Interface mutations in a minibinder designed against a transglycosylase SLT domain-containing protein

The target was a transglycosylase SLT domain-containing protein from Pseudomonadota.

Target sequence: MTDKLAWGAHVSSAFRTRVRAIGANLGIDPNNLMACMAWESGETFSSSVANMAGSGAVGLIQFMPATAAAMGTTTAKLAALTPVQQLDWVERYFRPYGRLKTLADVYMAILWPAAIGKPMDAVLWSKAVKPTTYRQNAGLDANRDGIITKIECAGKVYAKLEKGLLPEHAA

Starting minibinder sequence: DDFDEIAARLSRDLSKSYDPDNPEGNDPEAAREAVAKADAFYDAIDAGDVDRAAELFIRDYPRFYRRYFPDEEVLRRFLRFMM

The two are predicted to dock like this:
């Protein structure tokens, strides 16, 4: 089966159709969108799943309140949408970034847009330079050397892509 | 899942709560309060003070605790893993 979508078994057929359309519209591999949404939503693909540290972030890509406001909506309104309806807002979010060619850069658009296009060994944060931001992201420092790189962050979504393509998850 | 994935999930949730370099994601007062909570927690982690870290985690991140940890003993093992 050559046309299965990563994590497709976890979502409706309408959701799969919409993600493929978004991918075509934006020039993004729909599997990369699915992997990022799996990571961001804790594999639930819920339009209303909330950030557990109390930020007010919700949904498929954990829309922040300020991000929602900049797009002309609110996190409450986004959370009230079905997952398929929320995909319209996912498309709006990604549109300014153009054709994101790699899974790493799809994730950088969500995590740290300044790193889009940078080499995979690029340092995002370090204890020495940005100690507060490093501390908040220390769980992404896979080798615990005090430096968080693009490849360390992207590894989380690459793992979700690999898992999502397993027969029990793909559709 | 495993403790590496739980640590990464914690960081993802914390960074979206209060990124001091991205004010669009924060109410300034809420951001200052969230930074203070995280600093106290990570101070306990840096000190190796598992009892204090557990107290703060349960108090300040109760939803995360309930989601990922069946009891305080599993939480304490995770906190030691972070140290």
């Amino acid at each position: 089966m050559t046309d299965k979508l990563a994590w497709g078994a976890h979502v409706s057929s309408a959701f799969r159709t919409r993600v493929r359309a978004i991918g075509a519209n934006l020039g993004i591999d729909p599997n990369n969108l699915m992997a990022c949404m799996a990571w961001e939503s804790g594999e639930t693909f819920s339009s209303s799943v909330a950030n557990m540290a109390g930020s007010g972030a919700v949904g498929l890509i954990q829309f922040m309140p300020a991000t929602a406001a900049a797009m002309g909506t609110t996190t409450a309104k986004l959370a009230a949408l079905t997952p398929v309806q929320q995909l319209d807002w996912v498309e709006r979010y990604f549109r300014p970034y153009g054709r994101l060619k790699t899974l790493a850069d799809v994730y950088m658009a969500i995590l740290w847009p300044a790193a889009i296009g940078k080499p995979m060994d690029a340092v995002l944060w370090s204890k020495a330079v940005k100690p507060t931001t490093y501390r908040q992201n220390a769980g992404l420092d896979a080798n615990r050397d005090g430096i968080i790189t693009k490849i360390e962050c992207a590894g989380k979504v690459y793992a979700k892509l690999e898992k999502g393509l397993l027969p029990e998850h793909a559709a | 899942d495993d403790f590496d994935e739980i640590a990464a999930r914690l960081s993802r949730d914390l960074s979206k709560s209060y990124d001091p370099d991205n004010p669009e994601g924060n109410d300034p007062e809420a951001a200052r309060e969230a930074v203070a909570k995280a600093d106290a927690f990570y101070d306990a982690i840096d000190a190796g003070d598992v009892d204090r870290a557990a107290e703060l985690f349960i108090r300040d991140y109760p939803r995360f605790y309930r989601r990922y940890f069946p009891d305080e003993e599993v939480l304490r093992r995770f906190l030691r893993f972070m140290m």

All structures and effects on binding described here were predicted computationally, and none was measured.

The binder mutant Ala38Ile/Arg63Ala ranked far better than the starting design. Ala38, in helix 2, had made no consistent contact, whereas isoleucine packed against target Arg135 and Gln136. In helix 4, Arg63 had only grazed target Asn51 and Met52, and alanine settled against Met52. The hydrogen bond to the target's Trp39 backbone also passed from binder Arg9 to Arg12. Added nonpolar packing may explain the gain, although neither mutation was tested alone. This mutant became the baseline.

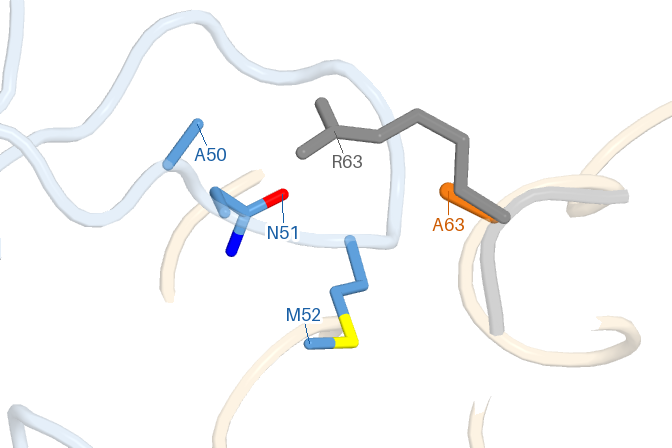
Arg63Ala beside target Ala50, Asn51 and Met52, with the old side chain in gray, the new one in orange and target residues in blue. Only one of the repeated predictions is pictured each time, with dashes for its possible hydrogen bonds; a bond that most other predictions lack is treated as absent in the text.

For Arg12Ile/Arg67Ile, the predicted effect was strongly negative. Arg12, in helix 1, had packed against target Trp39 and hydrogen-bonded to its backbone, while Arg67, in helix 4, had rested on target Met52. Isoleucine has neither arginine's reach nor its hydrogen-bond donors, but the mutant could not be placed reliably on the target, so the cause remained uncertain.

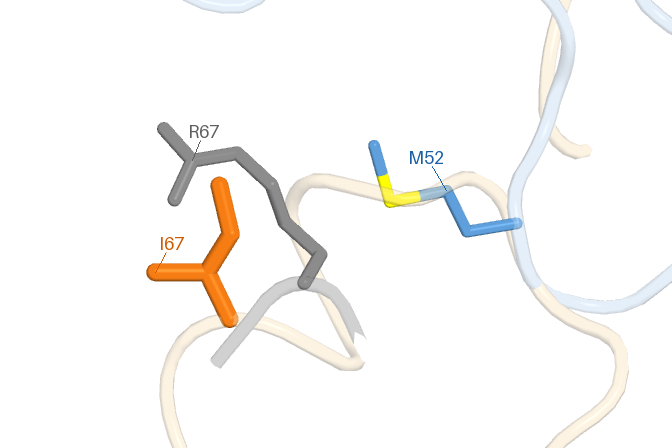
Arg67Ile near target Met52, with the mutant superimposed on the baseline pose.

Ser11Tyr/Arg12Tyr was a much poorer predicted binder than the baseline. Ser11, in helix 1, had hydrogen-bonded to the backbone of target Gln136, Ala138 and Gly139, whereas tyrosine merely packed on Gly139. Tyr12 touched target Trp39 and hydrogen-bonded to Glu40, but lost the bond to the Trp39 backbone. Two bulky rings probably fitted poorly where a small hydroxyl and a flexible arginine had reached the target's main chain.

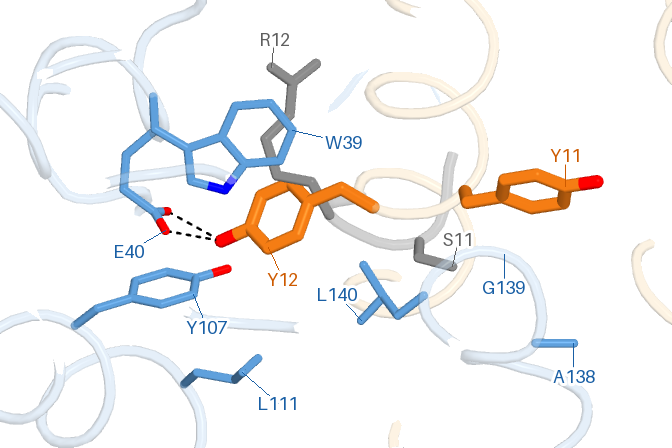
Ser11Tyr/Arg12Tyr among target residues including Trp39, Glu40, Ala138 and Gly139.

Asp13Lys was predicted to diminish binding sharply. Asp13, in helix 1, had packed on target Met52 and hydrogen-bonded through its own backbone to Asn51, while lysine only brushed Met52 and Ala53. Binder Arg12 gained a salt bridge to target Glu40 but lost its bond to Trp39, and binder Leu14 lost its bond to target Gln136. The longer, oppositely charged side chain may have shifted the helix.

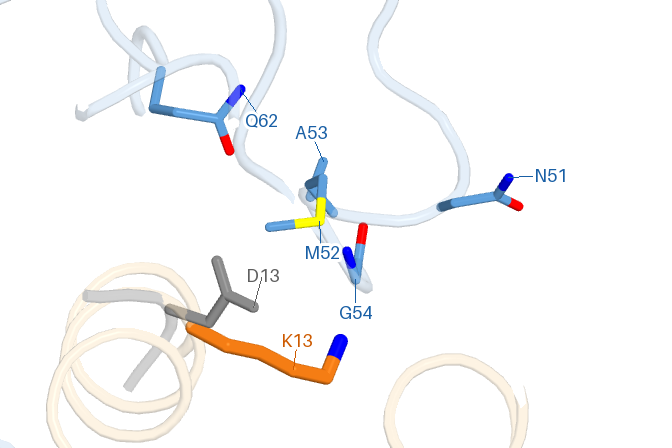
Asp13Lys beside target Asn51, Met52, Ala53, Gly54 and Gln62.

Lys16Ile/Asp39Phe ranked far below the baseline. Lys16, in helix 1, had formed a salt bridge with target Glu40 and packed against Gln62 and Met64, and Asp39, in helix 2, had paired with target Arg135. No dependable complex was obtained. Nonpolar replacements could sustain neither ion pair, a plausible cause, though their separate costs were unknown.

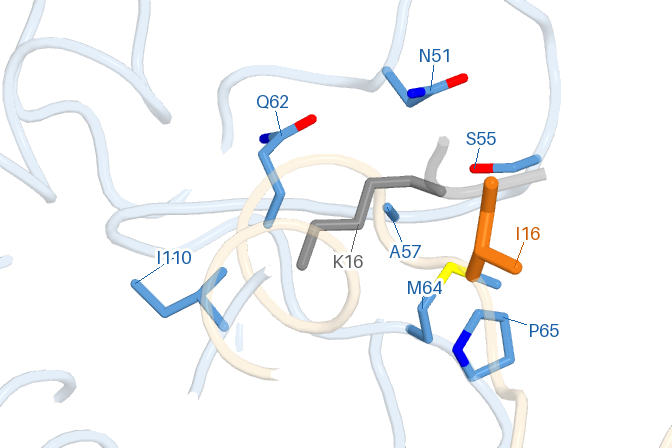
Lys16Ile overlaid on the baseline pose, near target residues including Ser55, Gln62 and Met64.

Phe57Met/Phe81Arg left predicted binding essentially unchanged, and the baseline was retained. Position 57, in helix 3, made no lasting target contact with either side chain. In helix 5, arginine kept the backbone hydrogen bond that Phe81 had made to target Arg144, but replaced packing with a close approach of like charges. This tolerance suggested that the aromatic ring contributed little.

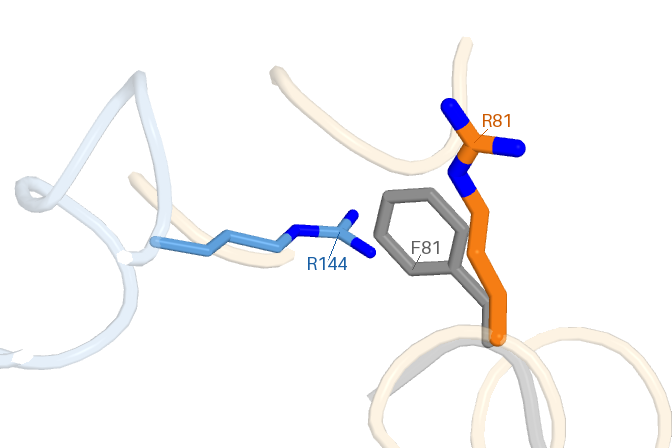
Phe81Arg next to target Arg144.

Ser17Thr was expected to be a stronger binder and became the new baseline. Ser17, in the loop after helix 1, had lain only loosely against target Ser55, Met64 and Gln136, whereas threonine packed on Ala53 and Ser55. Binder Phe64 also gained a main-chain hydrogen bond with target Met52. Threonine adds a methyl group while keeping the hydroxyl, and this probably filled a small gap against the target loop.

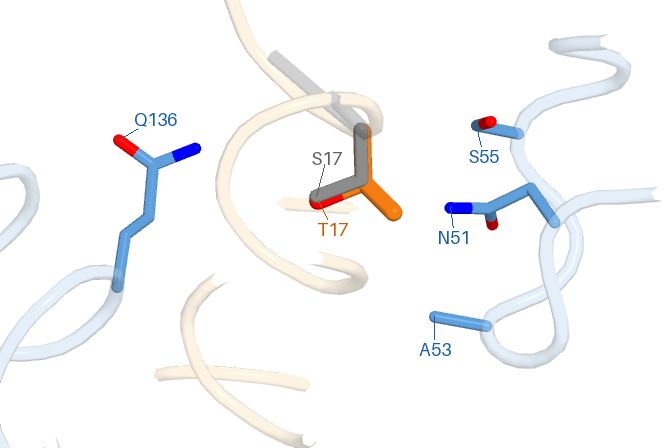
Ser17Thr with target Asn51, Ala53, Ser55 and Gln136.

With Leu14Ile, the predicted effect was neutral, and the mutation was not kept. Leu14, in helix 1, had packed on target Gln136 and hydrogen-bonded to it through the binder backbone. Isoleucine preserved the packing without that bond, and binder Asp39 lost its backbone bond to target Arg135. A nonpolar side chain of equal size was apparently sufficient.

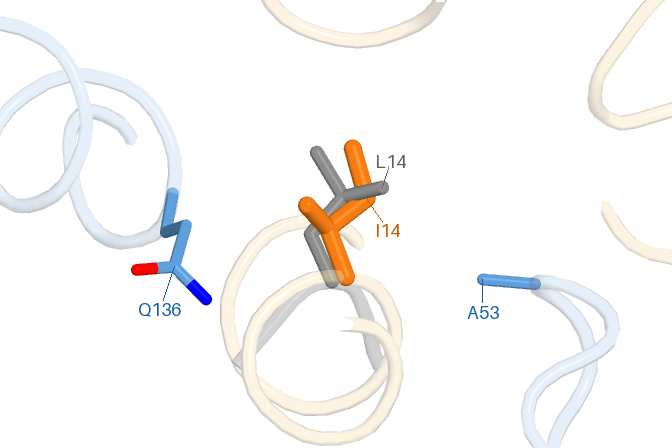
Leu14Ile beside target Ala53 and Gln136.

Arg12Tyr/Phe81Lys was expected to be a far weaker binder. Tyr12 left target Trp39 to contact Glu40 and Gln62, and binder Lys16 lost its salt bridge and packing with those same residues. Lys81 retained the backbone bond to target Arg144 but not the packing. Since a positive charge at position 81 had been tolerated earlier, competition between Tyr12 and Lys16 was the likelier explanation.

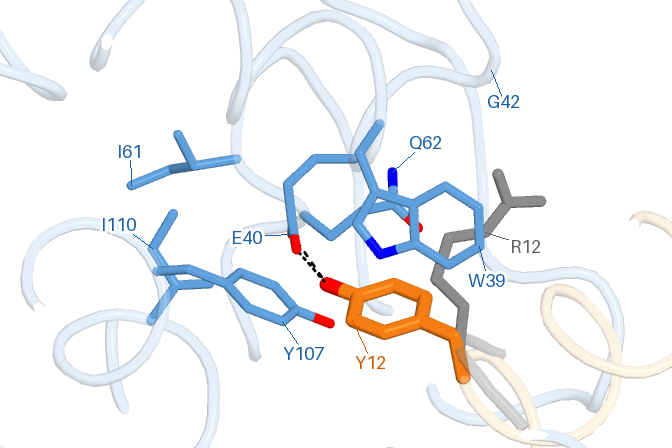
Arg12Tyr among target residues including Trp39, Glu40 and Gln62.

Pro20Ile/Asp21Pro also ranked much worse. In the loop following helix 1, Pro20 had packed on target Thr133, and Asp21 had hydrogen-bonded to target Trp112 and formed a salt bridge with Lys130. The mutant's binding mode was unresolved. Moving the proline could have reshaped the loop, and removing the carboxylate ruled out the salt bridge.

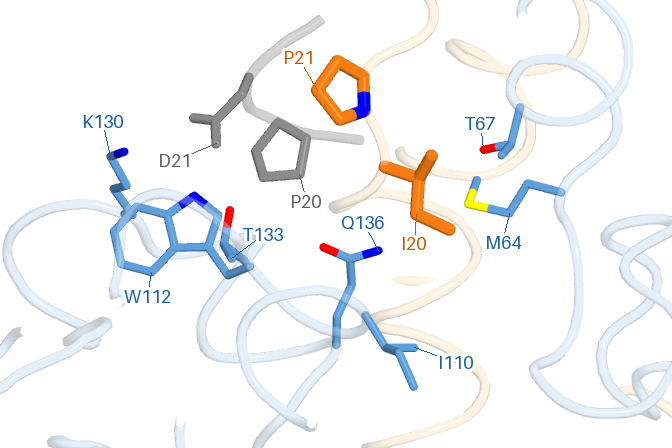
Pro20Ile/Asp21Pro placed on the baseline pose, near target residues including Trp112, Lys130 and Thr133.

The predicted effect of Asp13Glu/Val35Asn was markedly negative. Glu13 kept the backbone bond to target Asn51 and added hydrogen bonds to Asn51 and Met52. In helix 2, however, Val35 had packed on target Thr132, which asparagine scarcely reached. Binder Ser11 and Arg12 also lost bonds to the backbone of target Gln136 and Trp39, respectively. Either the lost nonpolar packing or a displacement of helix 1 may have outweighed the new contacts.

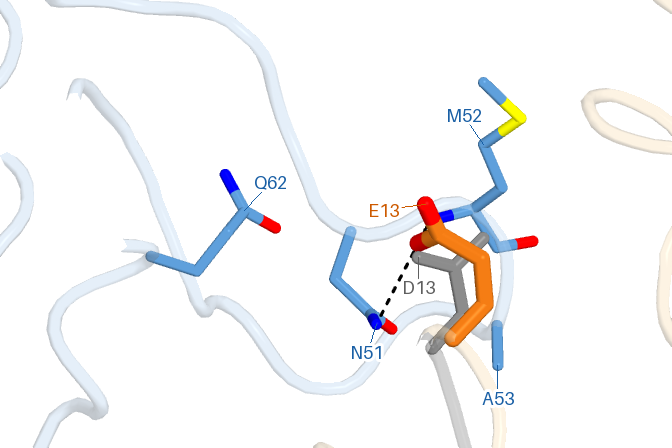
Asp13Glu with target Asn51, Met52, Ala53 and Gln62.

Arg9Ile/Met82Ala was predicted to boost binding and was adopted as the baseline. Arg9, in helix 1, had packed on target Trp39 while lying close to the like charge of target Lys160. Isoleucine kept the packing without that charge. Position 82, in helix 5, had no persistent target contact before or after. Relief of repulsion was a reasonable explanation, although a contribution from Met82Ala could not be excluded.

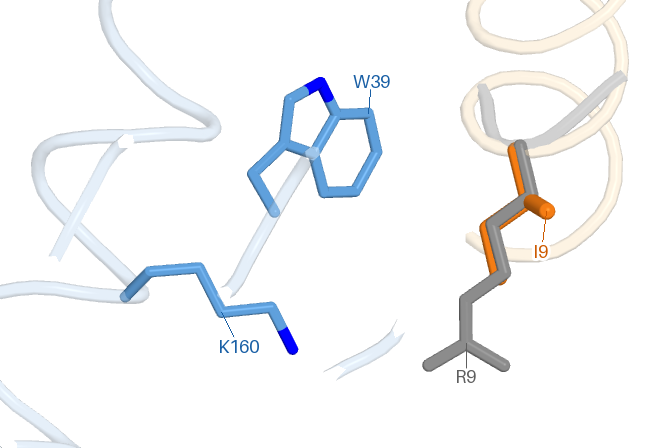
Arg9Ile near target Trp39 and Lys160.

Ala7Glu/Arg12Gln was a substantially poorer predicted binder, with no well-defined position on the target. Ala7, in helix 1, had lightly touched target Gly139, and glutamate brought bulk and charge to that spot. Glutamine is shorter than Arg12 and uncharged, and may have been unable to maintain the contacts with target Trp39. Every replacement of Arg12 up to this point had fared badly, though always alongside another mutation.

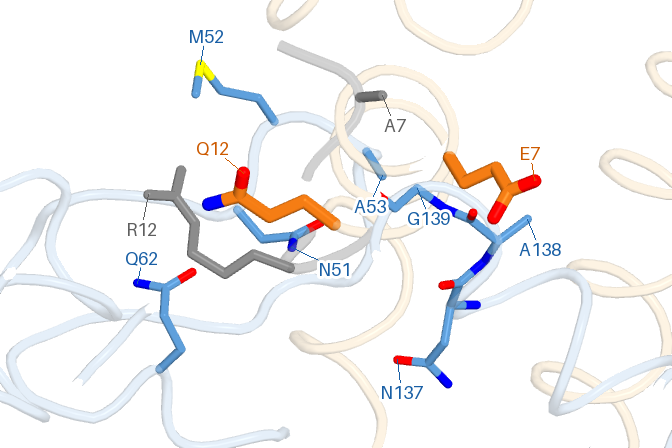
Ala7Glu/Arg12Gln superimposed on the baseline pose, with target residues including Met52, Gln62 and Gly139.

Leu14Ala/Phe64Leu was predicted to diminish binding greatly. Leu14 had packed on target Gln136, while Phe64, in helix 4, had packed on target Met52 and shared a main-chain hydrogen bond with it. The modelled complex was too uncertain to assign new contacts. Both mutations reduced nonpolar bulk, which could have loosened the interface or the binder's own fold.

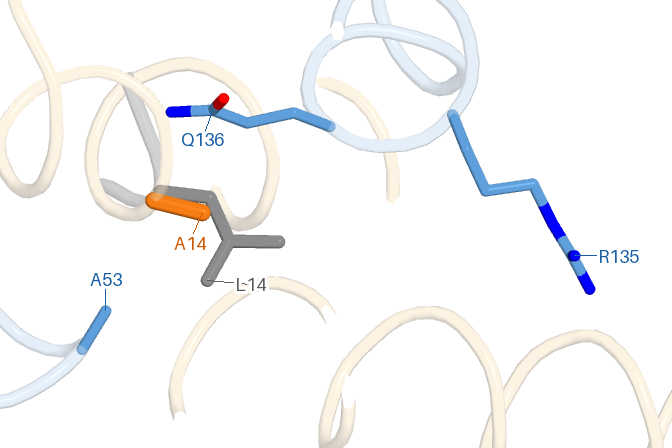
Leu14Ala beside target Ala53, Arg135 and Gln136.

Asp13Met/Asp43Trp ranked far worse than the baseline and gave no trustworthy pose. Asp13 had been bonded through its backbone to target Asn51, and Asp43, in helix 2, had formed a salt bridge with target Arg135 that tryptophan cannot make. Like lysine and glutamate, methionine lengthened the side chain at position 13, consistent with a preference for a short residue, although only Asp13Lys had been examined alone.

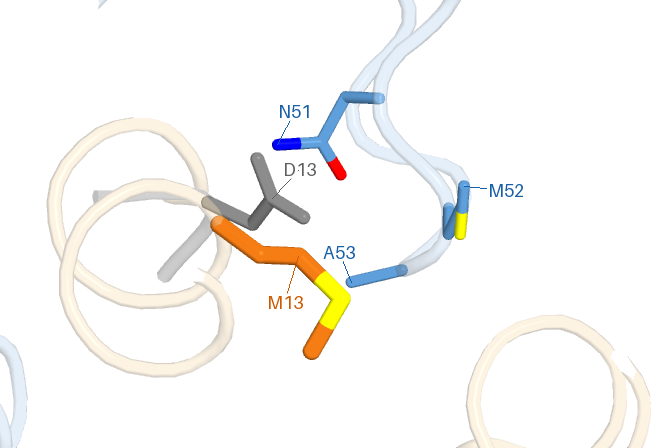
Asp13Met near target Asn51, Met52 and Ala53.

Phe64Trp/Phe81Asp was expected to be a much weaker binder. Phe64 had lain against target Met52, and Phe81 had made a backbone bond to target Arg144. Aspartate might have complemented that arginine, but no credible arrangement of the complex emerged, so contacts could not explain the result. Together with the leucine mutant, it tentatively suggested that position 64 suited the size and shape of phenylalanine.

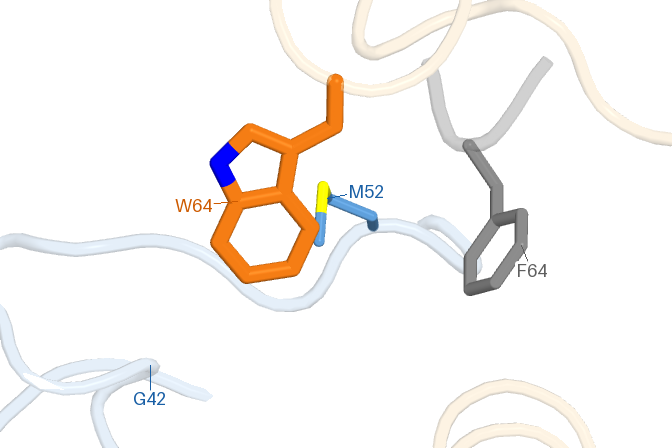
Phe64Trp overlaid on the baseline pose, near target Gly42 and Met52.

The best design overall carried Arg9Ile/Ser17Thr/Ala38Ile/Arg63Ala/Met82Ala. It ranked far better than the starting design, and its interface was predicted with confidence.

Final minibinder sequence: DDFDEIAAILSRDLSKTYDPDNPEGNDPEAAREAVAKIDAFYDAIDAGDVDRAAELFIRDYPAFYRRYFPDEEVLRRFLRFAM

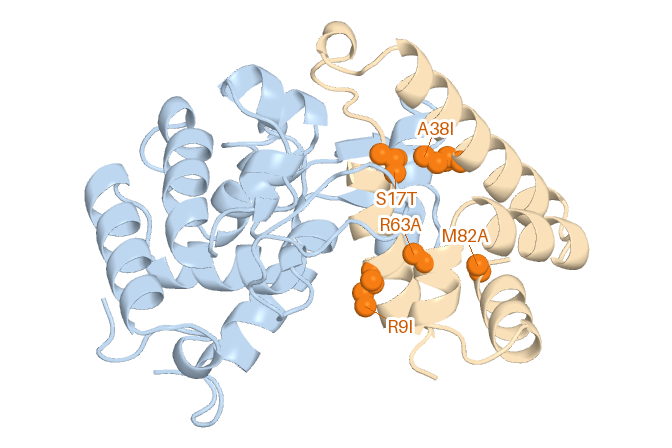
The whole final complex, with the target in pale blue, the binder in pale orange and side chains that differ from the start as orange spheres.

Taken together, the predictions favored a binder that anchored helix 1 with polar side chains: a small hydroxyl at position 11 for the target backbone at Gln136, Ala138 and Gly139, arginine at 12 for target Trp39, a short aspartate at 13 beside target Asn51, and lysine at 16 for target Glu40. In the following loop, they favored threonine at 17 against target Ser55, and retention of Pro20 and Asp21 against target Thr133 and Trp112. Target Arg135 was met by binder aspartates at 39, 43 and 46.

Around these polar contacts, the predictions favored closely fitted nonpolar residues: isoleucine at 9 on target Trp39, leucine or isoleucine at 14 on target Gln136, valine at 35 on target Thr132, isoleucine at 38 on target Arg135, and Ala63 and Phe64 on target Met52, alongside Arg67. They disfavored larger residues at 11 and 13, replacement of Arg12 or Phe64, loss of the salt bridges to target Glu40 and Arg135, and probably a positive charge near target Lys160. Because most mutations were made in pairs, these preferences were largely inferences, best supported at positions 13, 14 and 17, where single mutants were available.